Scientist: A lysine on a loop of the target, a glutaredoxin family protein from Alicyclobacillus, sits amid the site our antibody Fv covers. Both Fv chains and the target are numbered sequentially.

Target: MSSNPRVVVYSSPTCSDCNAGKKFLTEHNIDYVDHDVSQQSEADALKKLTGKSIVPTFVINDKILYGFAASREEIEGLLLKSRS

Starting Fv: VH: DVQLQESGPSLVKPSQTLSLTCSVTGDSVTAGTWSWIRKFPGNRLEYMGFVSEEDHKYYNPSLKSRISITRDTSKNQYYLDLNSVTTEDTATYYCANEPDDYWGQGTLVTVSA VL: DIVLTQSPATLSVTPGNSVSLSCRASQSVYDGLHWYQQKSHESPRLLIKYANELHSGIPSRFSGSGSGTDFTLSINSVETEDFGMYFCQQPFFANETFGGGTKLEIK

A model of the two together, with the target as the first chain:
């Protein structure tokens, strides 16, 4: 059974916090699916999922986290830290 | 008709925790997004954070984990806790709901020794 | 954070005339900009969503325009009940931010 977390990012190409979050994932070799909300269908999907059109939005193992800078410590905990 | 009403202390001493309640009638806190916003003296507005359905949360980084927003669905209420307050936290505090743009009337909280 | 700069800080107008209020973002927010009105001793009231969508119940003399970094709230034929503070907000990029406000007052 795979235990790798599923990571989805809703983002915009010109969003600096989005780009910082995606750079973090890439630098730590974490696979993710990117949904570009500059496309209307993706923006609509994000609003349906969360009730908000805020970017970046991270979905990690069904946990929804808003903003990379705002959620950085929790994202690191979910994706990088070992558990004892 | 959705109505929100803030309640809690109007005076808090520095270093204490500011705790406010938003009571909601006419809709359920189990759906939608439930926010706290504050207005400082001088008319500056600051978005503090929200709790959404399924208990997802967002906190303004400027509040540096001093903030907690929680809800109690059995009472149809949601809460703000702001730890380690200083006089800079003196403001009028509003609870608000998106997407329907419902706001409470606001409650002034003064932080003073 | 995205800084929203509102200008002018104060705008004096005679009722019946039209005005425009400016909000400029430090980086593109696409159409993700809302406008609020706040009168003395009242809570903020949403006027315009997503740059140009008039909120339910708001008079049609209010309109919004712009995208990217440059946004305008227009009030055609200002009425006496329109005096007060006006704030822009971007709710799209975390951290959500407000502009510093424009006071609309009687000339």
């Amino acid at each position: 059974m795979s235990s790798n977390p599923r990571v989805v990012v809703y983002s915009s190409p010109t969003c600096s916090d989005c780009n910082a979050g995606k750079k973090f994932l890439t630098e730590h070799n974490i696979d993710y699916v990117d949904h570009d909300v500059s496309q209307q269908s993706e923006a609509d999907a994000l609003k349906k999922l969360t009730g908000k059109s805020i970017v970046p939005t991270f979905v990690i193992n069904d946990k929804i986290l808003y903003g990379f800078a705002a959620s950085r410590e929790e994202i690191e905990g979910l994706l990088l830290k070992s558990r004892s | 008709d959705v109505q929100l009403q803030e309640s809690g202390p109007s005076l808090v001493k520095p270093s204490q925790t500011l705790s406010l309640t938003c009571s909601v009638t006419g809709d359920s806190v189990t759906a939608g997004t439930w926010s706290w916003i504050r207005k400082f003296p001088g008319n500056r507005l600051e978005y503090m954070g929200f709790v959404s359905e399924e208990d997802h949360k967002y906190y303004n980084p400027s509040l540096k984990s001093r903030i907690s927003i929680t809800r109690d669905t059995s009472k149809n209420q949601y809460y703000l806790d702001l730890n380690s307050v200083t006089t800079e936290d003196t403001a009028t505090y509003y609870c608000a709901n998106e997407p329907d743009d419902y706001w409470g009337q606001g409650t002034l909280v003064t932080v003073s020794a | 954070d995205i800084v929203l700069t509102q200008s002018p800080a104060t705008l004096s107008v005679t009722p019946g005339n039209s005005v425009s209020l400016s909000c400029r973002a430090s980086q593109s927010v696409y159409d993700g900009l809302h406008w609020y009105q706040q009168k003395s001793h009242e809570s903020p009231r949403l006027l315009i969503k997503y740059a140009n969508e008039l909120h339910s119940g708001i008079p049609s003399r209010f309109s919004g325009s712009g995208s990217g970094t440059d946004f305008t709230l227009s009030i055609n034929s200002v009425e006496t009940e329109d005096f007060g503070m006006y704030f822009c907000q971007q709710p799209f990029f975390a951290n959500e931010t407000f502009g510093g406000g424009t006071k609309l007052e009687i000339k």

Colleague: All structures and binding effects here are computed, and none is measured. That lysine, target Lys52, forms salt bridges with heavy Glu98 and light Glu96. Nearby, light Phe92 and Ala94 make backbone hydrogen bonds with target Val55.

Scientist: What happens with heavy Phe50Ile in CDR-H2 and light Gln27Asn in CDR-L1?

Colleague: Predicted binding is reduced, and the mutant has no reliable pose. Phe50 lay against target Lys52 and Tyr66, while Gln27 only grazed target Thr14. Isoleucine may cover less than the flat ring, but either replacement could be responsible.

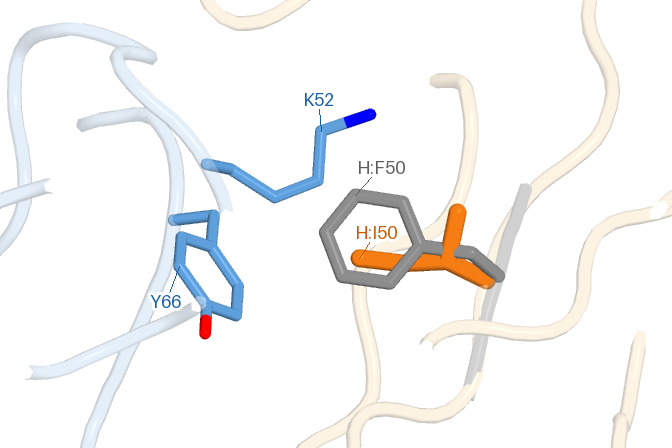
Heavy Phe50Ile overlaid on the earlier pose beside target Lys52 and Tyr66, with the old side chain gray, the new one orange and target residues blue. Only one of the repeated predictions is pictured each time, with dashes for its possible hydrogen bonds; only those that persist from model to model count as bonds in the text.

Scientist: And heavy Thr33Val in CDR-H1 with light Phe93His in CDR-L3?

Colleague: This pair improves predicted binding and becomes the best design so far. Thr33 hardly reached target Lys52, whereas Val33 packs against Gly51 and Lys52. A methyl replacing the hydroxyl may suit the lysine's hydrocarbon stem. His93 keeps the old ring's contacts with target Cys15 and Val55, and light Ser28 gains packing and a backbone hydrogen bond with target Thr14. The two replacements' contributions can't be separated.

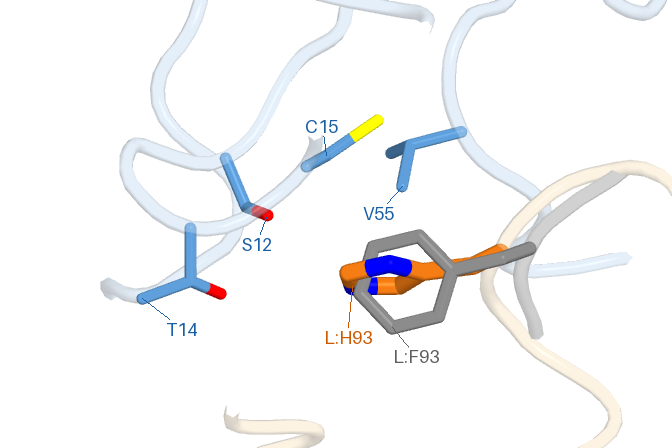
Light Phe93His with target Ser12, Thr14, Cys15 and Val55.

Scientist: Building on that, what about light Ser28Leu and Glu96Tyr?

Colleague: They reduce predicted binding, leaving the pose uncertain. Ser28 held target Thr14, and Glu96, in CDR-L3, paired with target Lys52 while touching Ile54. Neutral tyrosine cannot form that salt bridge, a plausible cost, though leucine's bulk may also matter.

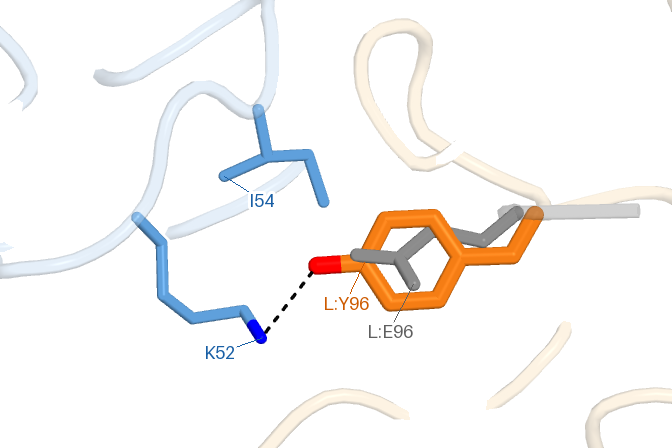
Light Glu96Tyr with target Lys52 and Ile54.

Scientist: Suppose light Ser28Leu comes with heavy Phe50Asp instead?

Colleague: Again predicted binding is reduced, with no dependable pose. Aspartate could in principle attract target Lys52, but it gives up the ring that covered Lys52 and Tyr66. Ser28Leu, at the Thr14 contact, clouds the attribution.

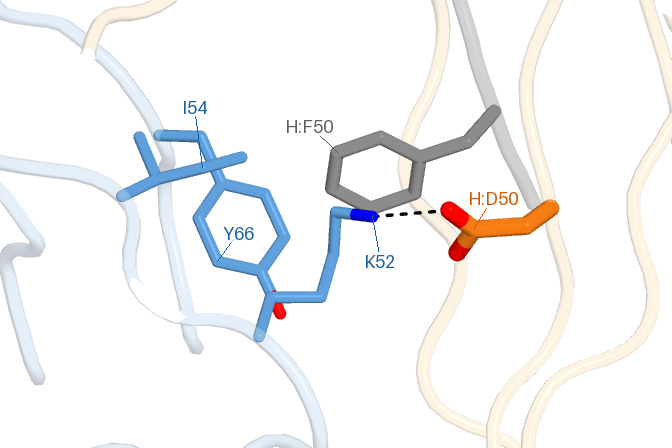
Heavy Phe50Asp with target Lys52, Ile54 and Tyr66.

Scientist: How do heavy Val33Glu and light Tyr50Arg fare?

Colleague: Predicted binding is sharply reduced, and no clear pose emerges. Glutamate puts a charge where valine fitted against target Gly51 and Lys52. Light Tyr50, in CDR-L2, hydrogen-bonded to target Lys47, which arginine might repel. Either could hurt.

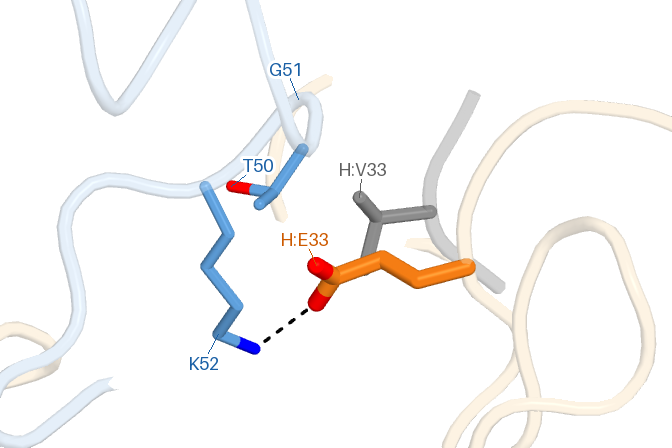
Heavy Val33Glu with target Thr50, Gly51 and Lys52.

Scientist: What does heavy Glu98Asp do alone, in CDR-H3?

Colleague: It leaves predicted binding essentially unchanged, so it isn't kept. The shorter acid still forms the salt bridge with target Lys52, suggesting some tolerance in length.

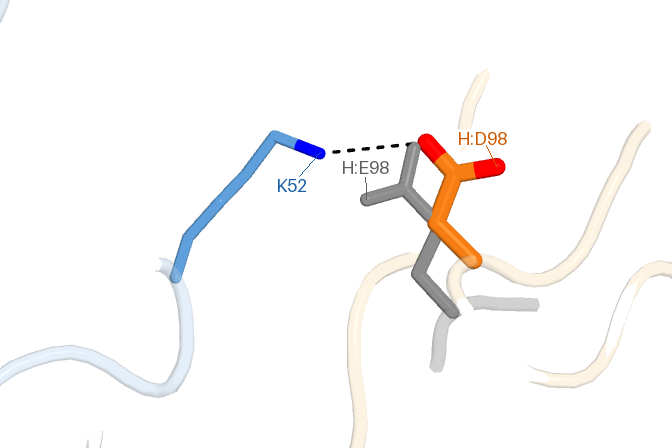
Heavy Glu98Asp with target Lys52.

Scientist: And heavy Tyr59Ala with light Ala94Asn?

Colleague: Here predicted binding is greatly reduced, and the placement is unresolved. Tyr59, in CDR-H2, only brushed target Ala70. Ala94, in CDR-L3, rested on target Ile54 while bonding to Val55's backbone. A larger polar group may crowd that close approach, although losing the tyrosine could also unsettle its loop.

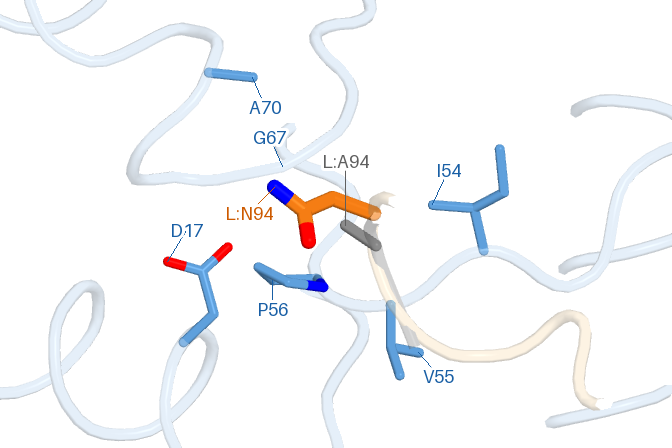
Light Ala94Asn with target Asp17, Ile54, Val55, Pro56, Gly67 and Ala70.

Scientist: What about light Ala94Gly by itself?

Colleague: That alone reduces predicted binding severely, with no trustworthy pose. Glycine removes the methyl that met target Ile54 and makes the backbone more flexible, which may undermine the pairing with Val55.

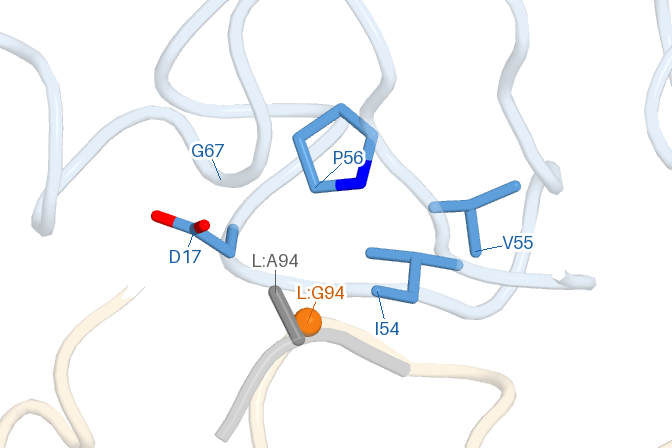
Light Ala94Gly with target Asp17, Ile54, Val55, Pro56 and Gly67.

Scientist: And heavy Phe50Lys?

Colleague: Predicted binding is much reduced, and the pose is in doubt. The ring against target Lys52 and Tyr66 gives way to a positive charge beside another. Lost aromatic packing would fit all three mutants at this position, with repulsion perhaps adding to it here.

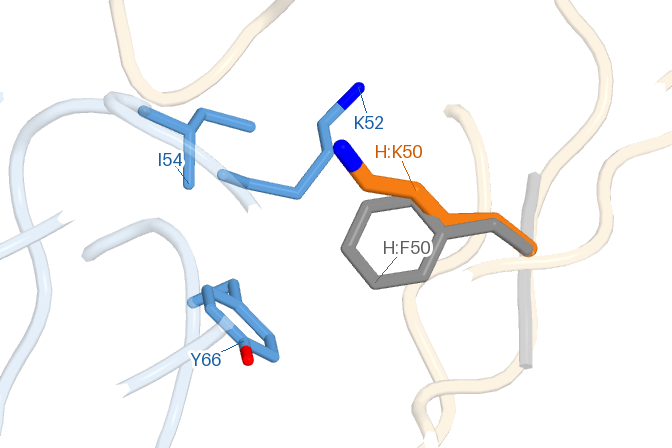
Heavy Phe50Lys overlaid on the earlier pose beside target Lys52, Ile54 and Tyr66.

Scientist: Also in CDR-H2, what of heavy Ser52Glu with Tyr58Ile?

Colleague: Together they reduce predicted binding, without a settled pose. Ser52 skimmed target Thr50 and Tyr66, and Tyr58 lay on Tyr66 and Ala70. Glutamate may be too large, or isoleucine a poor substitute for the ring.

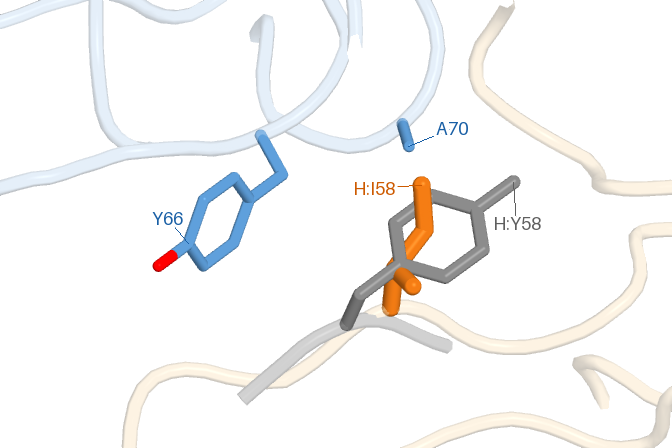
Heavy Tyr58Ile with target Tyr66 and Ala70.

Scientist: How about heavy Gly32His and Val33Pro in CDR-H1?

Colleague: Predicted binding stays about the same, and neither is carried forward. Position 32 makes no lasting target contact before or after. Proline packs against target Gly51 and Lys52 as valine did, so a compact nonpolar residue seems sufficient.

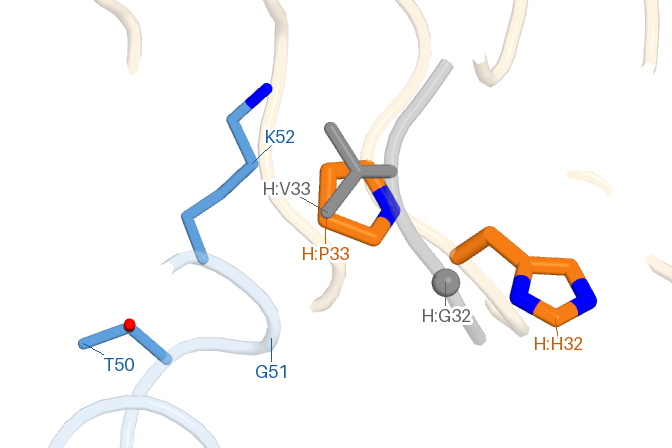
Heavy Val33Pro and Gly32His with target Thr50, Gly51 and Lys52.

Scientist: What comes of heavy Pro99Tyr with light Ala94Lys?

Colleague: A large reduction in predicted binding, with no convincing pose. Pro99, in CDR-H3, scarcely met target Lys47, and tyrosine could reshape that loop. Lysine is long and charged for alanine's place against target Ile54 and Val55. The blame is uncertain, but every mutant lacking Ala94 has fared poorly.

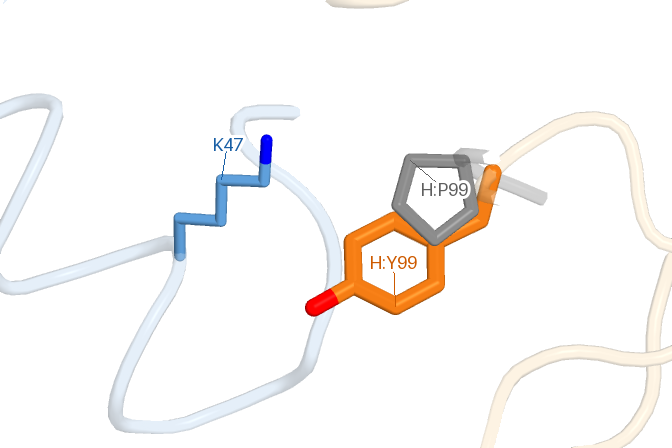
Heavy Pro99Tyr overlaid on the earlier pose beside target Lys47.

Scientist: And heavy Glu98Phe with light Pro91Leu in CDR-L3?

Colleague: Predicted binding is reduced. Phe98 loses the salt bridge to target Lys52 and merely grazes Gly51. Leu91 brushes target Ser53 and Ile54, where proline brushed Ile54. Heavy Val33 slips off target Gly51, and light Ser28 off Thr14. Light Asp31 gains a salt bridge with target Lys47, and heavy Lys64 a hydrogen bond to target Ala69's backbone, apparently without compensating. The missing acid is the likelier cause.

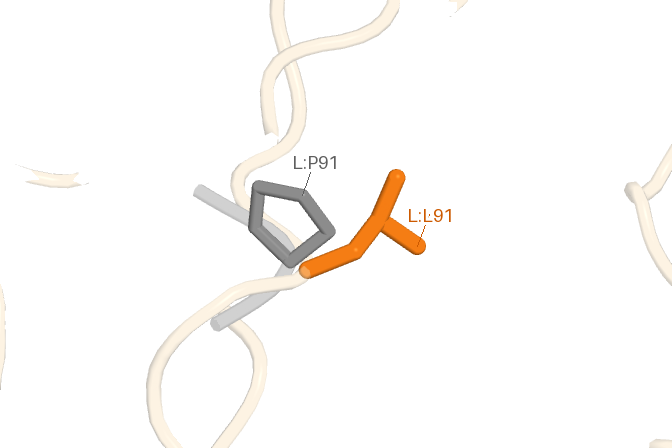
Light Pro91Leu, with no target residue near enough to draw.

Scientist: What about light Gly32Asp in CDR-L1?

Colleague: Predicted binding is improved, making this the best design so far. Neither residue holds a steady target contact, so the effect may be indirect. Heavy Ser52 and His56 gain hydrogen bonds to the backbones of target Thr50 and Leu49, and light Tyr30 gains one to target Thr14. Meanwhile light Ser28 leaves Thr14, and heavy Phe50 leaves target Tyr66. Aspartate might stiffen its loop or complement the target's lysines, but the contacts don't establish why.

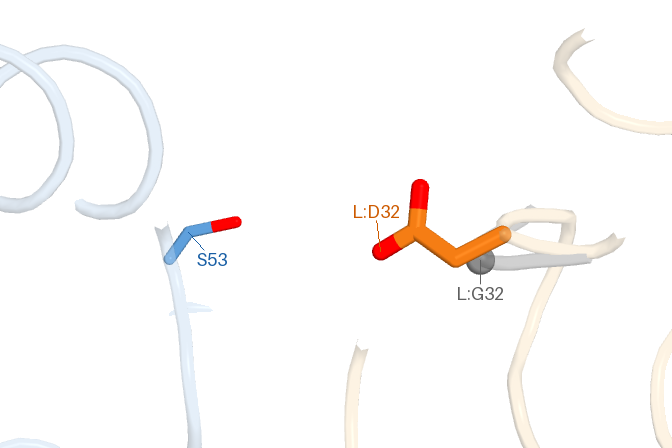
Light Gly32Asp with target Ser53.

Scientist: On that background, what do heavy Tyr58Phe and light Pro91Val do?

Colleague: They improve predicted binding, and both are kept. Phe58 retains the ring on target Tyr66 but no longer meets Ile54, so the hydroxyl seems dispensable. Val91 only skims target Ser53 and Ile54, where proline also skimmed Lys52. Heavy Phe50 regains Tyr66 and light Glu96 packs against Ile54, while heavy Tyr47 and His56 lose hydrogen bonds to target Lys52 and Leu49. Better packing may explain the gain, which can't be assigned to either replacement.

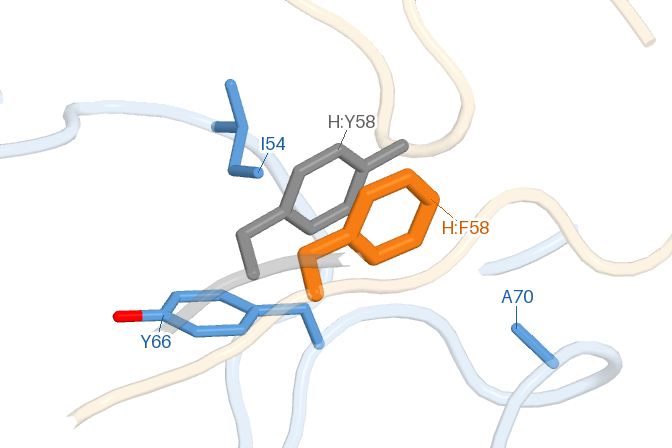
Heavy Tyr58Phe with target Ile54, Tyr66 and Ala70.

Scientist: Which design is best overall?

Colleague: That one, with heavy Thr33Val and Tyr58Phe and light Gly32Asp, Pro91Val and Phe93His. Its predicted binding is greatly improved over the start, and its modelled interface is confident.

Final Fv: VH: DVQLQESGPSLVKPSQTLSLTCSVTGDSVTAGVWSWIRKFPGNRLEYMGFVSEEDHKFYNPSLKSRISITRDTSKNQYYLDLNSVTTEDTATYYCANEPDDYWGQGTLVTVSA VL: DIVLTQSPATLSVTPGNSVSLSCRASQSVYDDLHWYQQKSHESPRLLIKYANELHSGIPSRFSGSGSGTDFTLSINSVETEDFGMYFCQQVFHANETFGGGTKLEIK

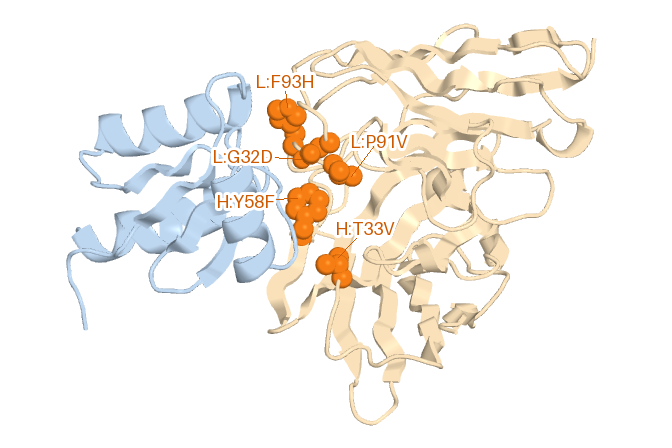
The final complex, with the target pale blue, the binder pale orange and side chains differing from the start as orange spheres.

Scientist: So what does this target want from a binder?

Colleague: The predictions favor surrounding target Lys52 with acids at heavy 98 and light 96, phenylalanine at heavy 50 and a compact nonpolar residue at heavy 33. They favor alanine at light 94, with light 92 and 94 pairing with target Val55's backbone, and aspartate at light 32. The best design also has a ring at heavy 58 on target Tyr66, histidine at light 93 on Cys15, valine at light 91, and light Tyr50 bonding to target Lys47.

The clearest things to avoid are lysine at heavy 50 and glycine at light 94. On the weaker evidence of paired replacements, the predictions also disfavor enlarging light 94, removing either acid beside Lys52, charging heavy 33, or losing the rings at heavy 58 and light 50.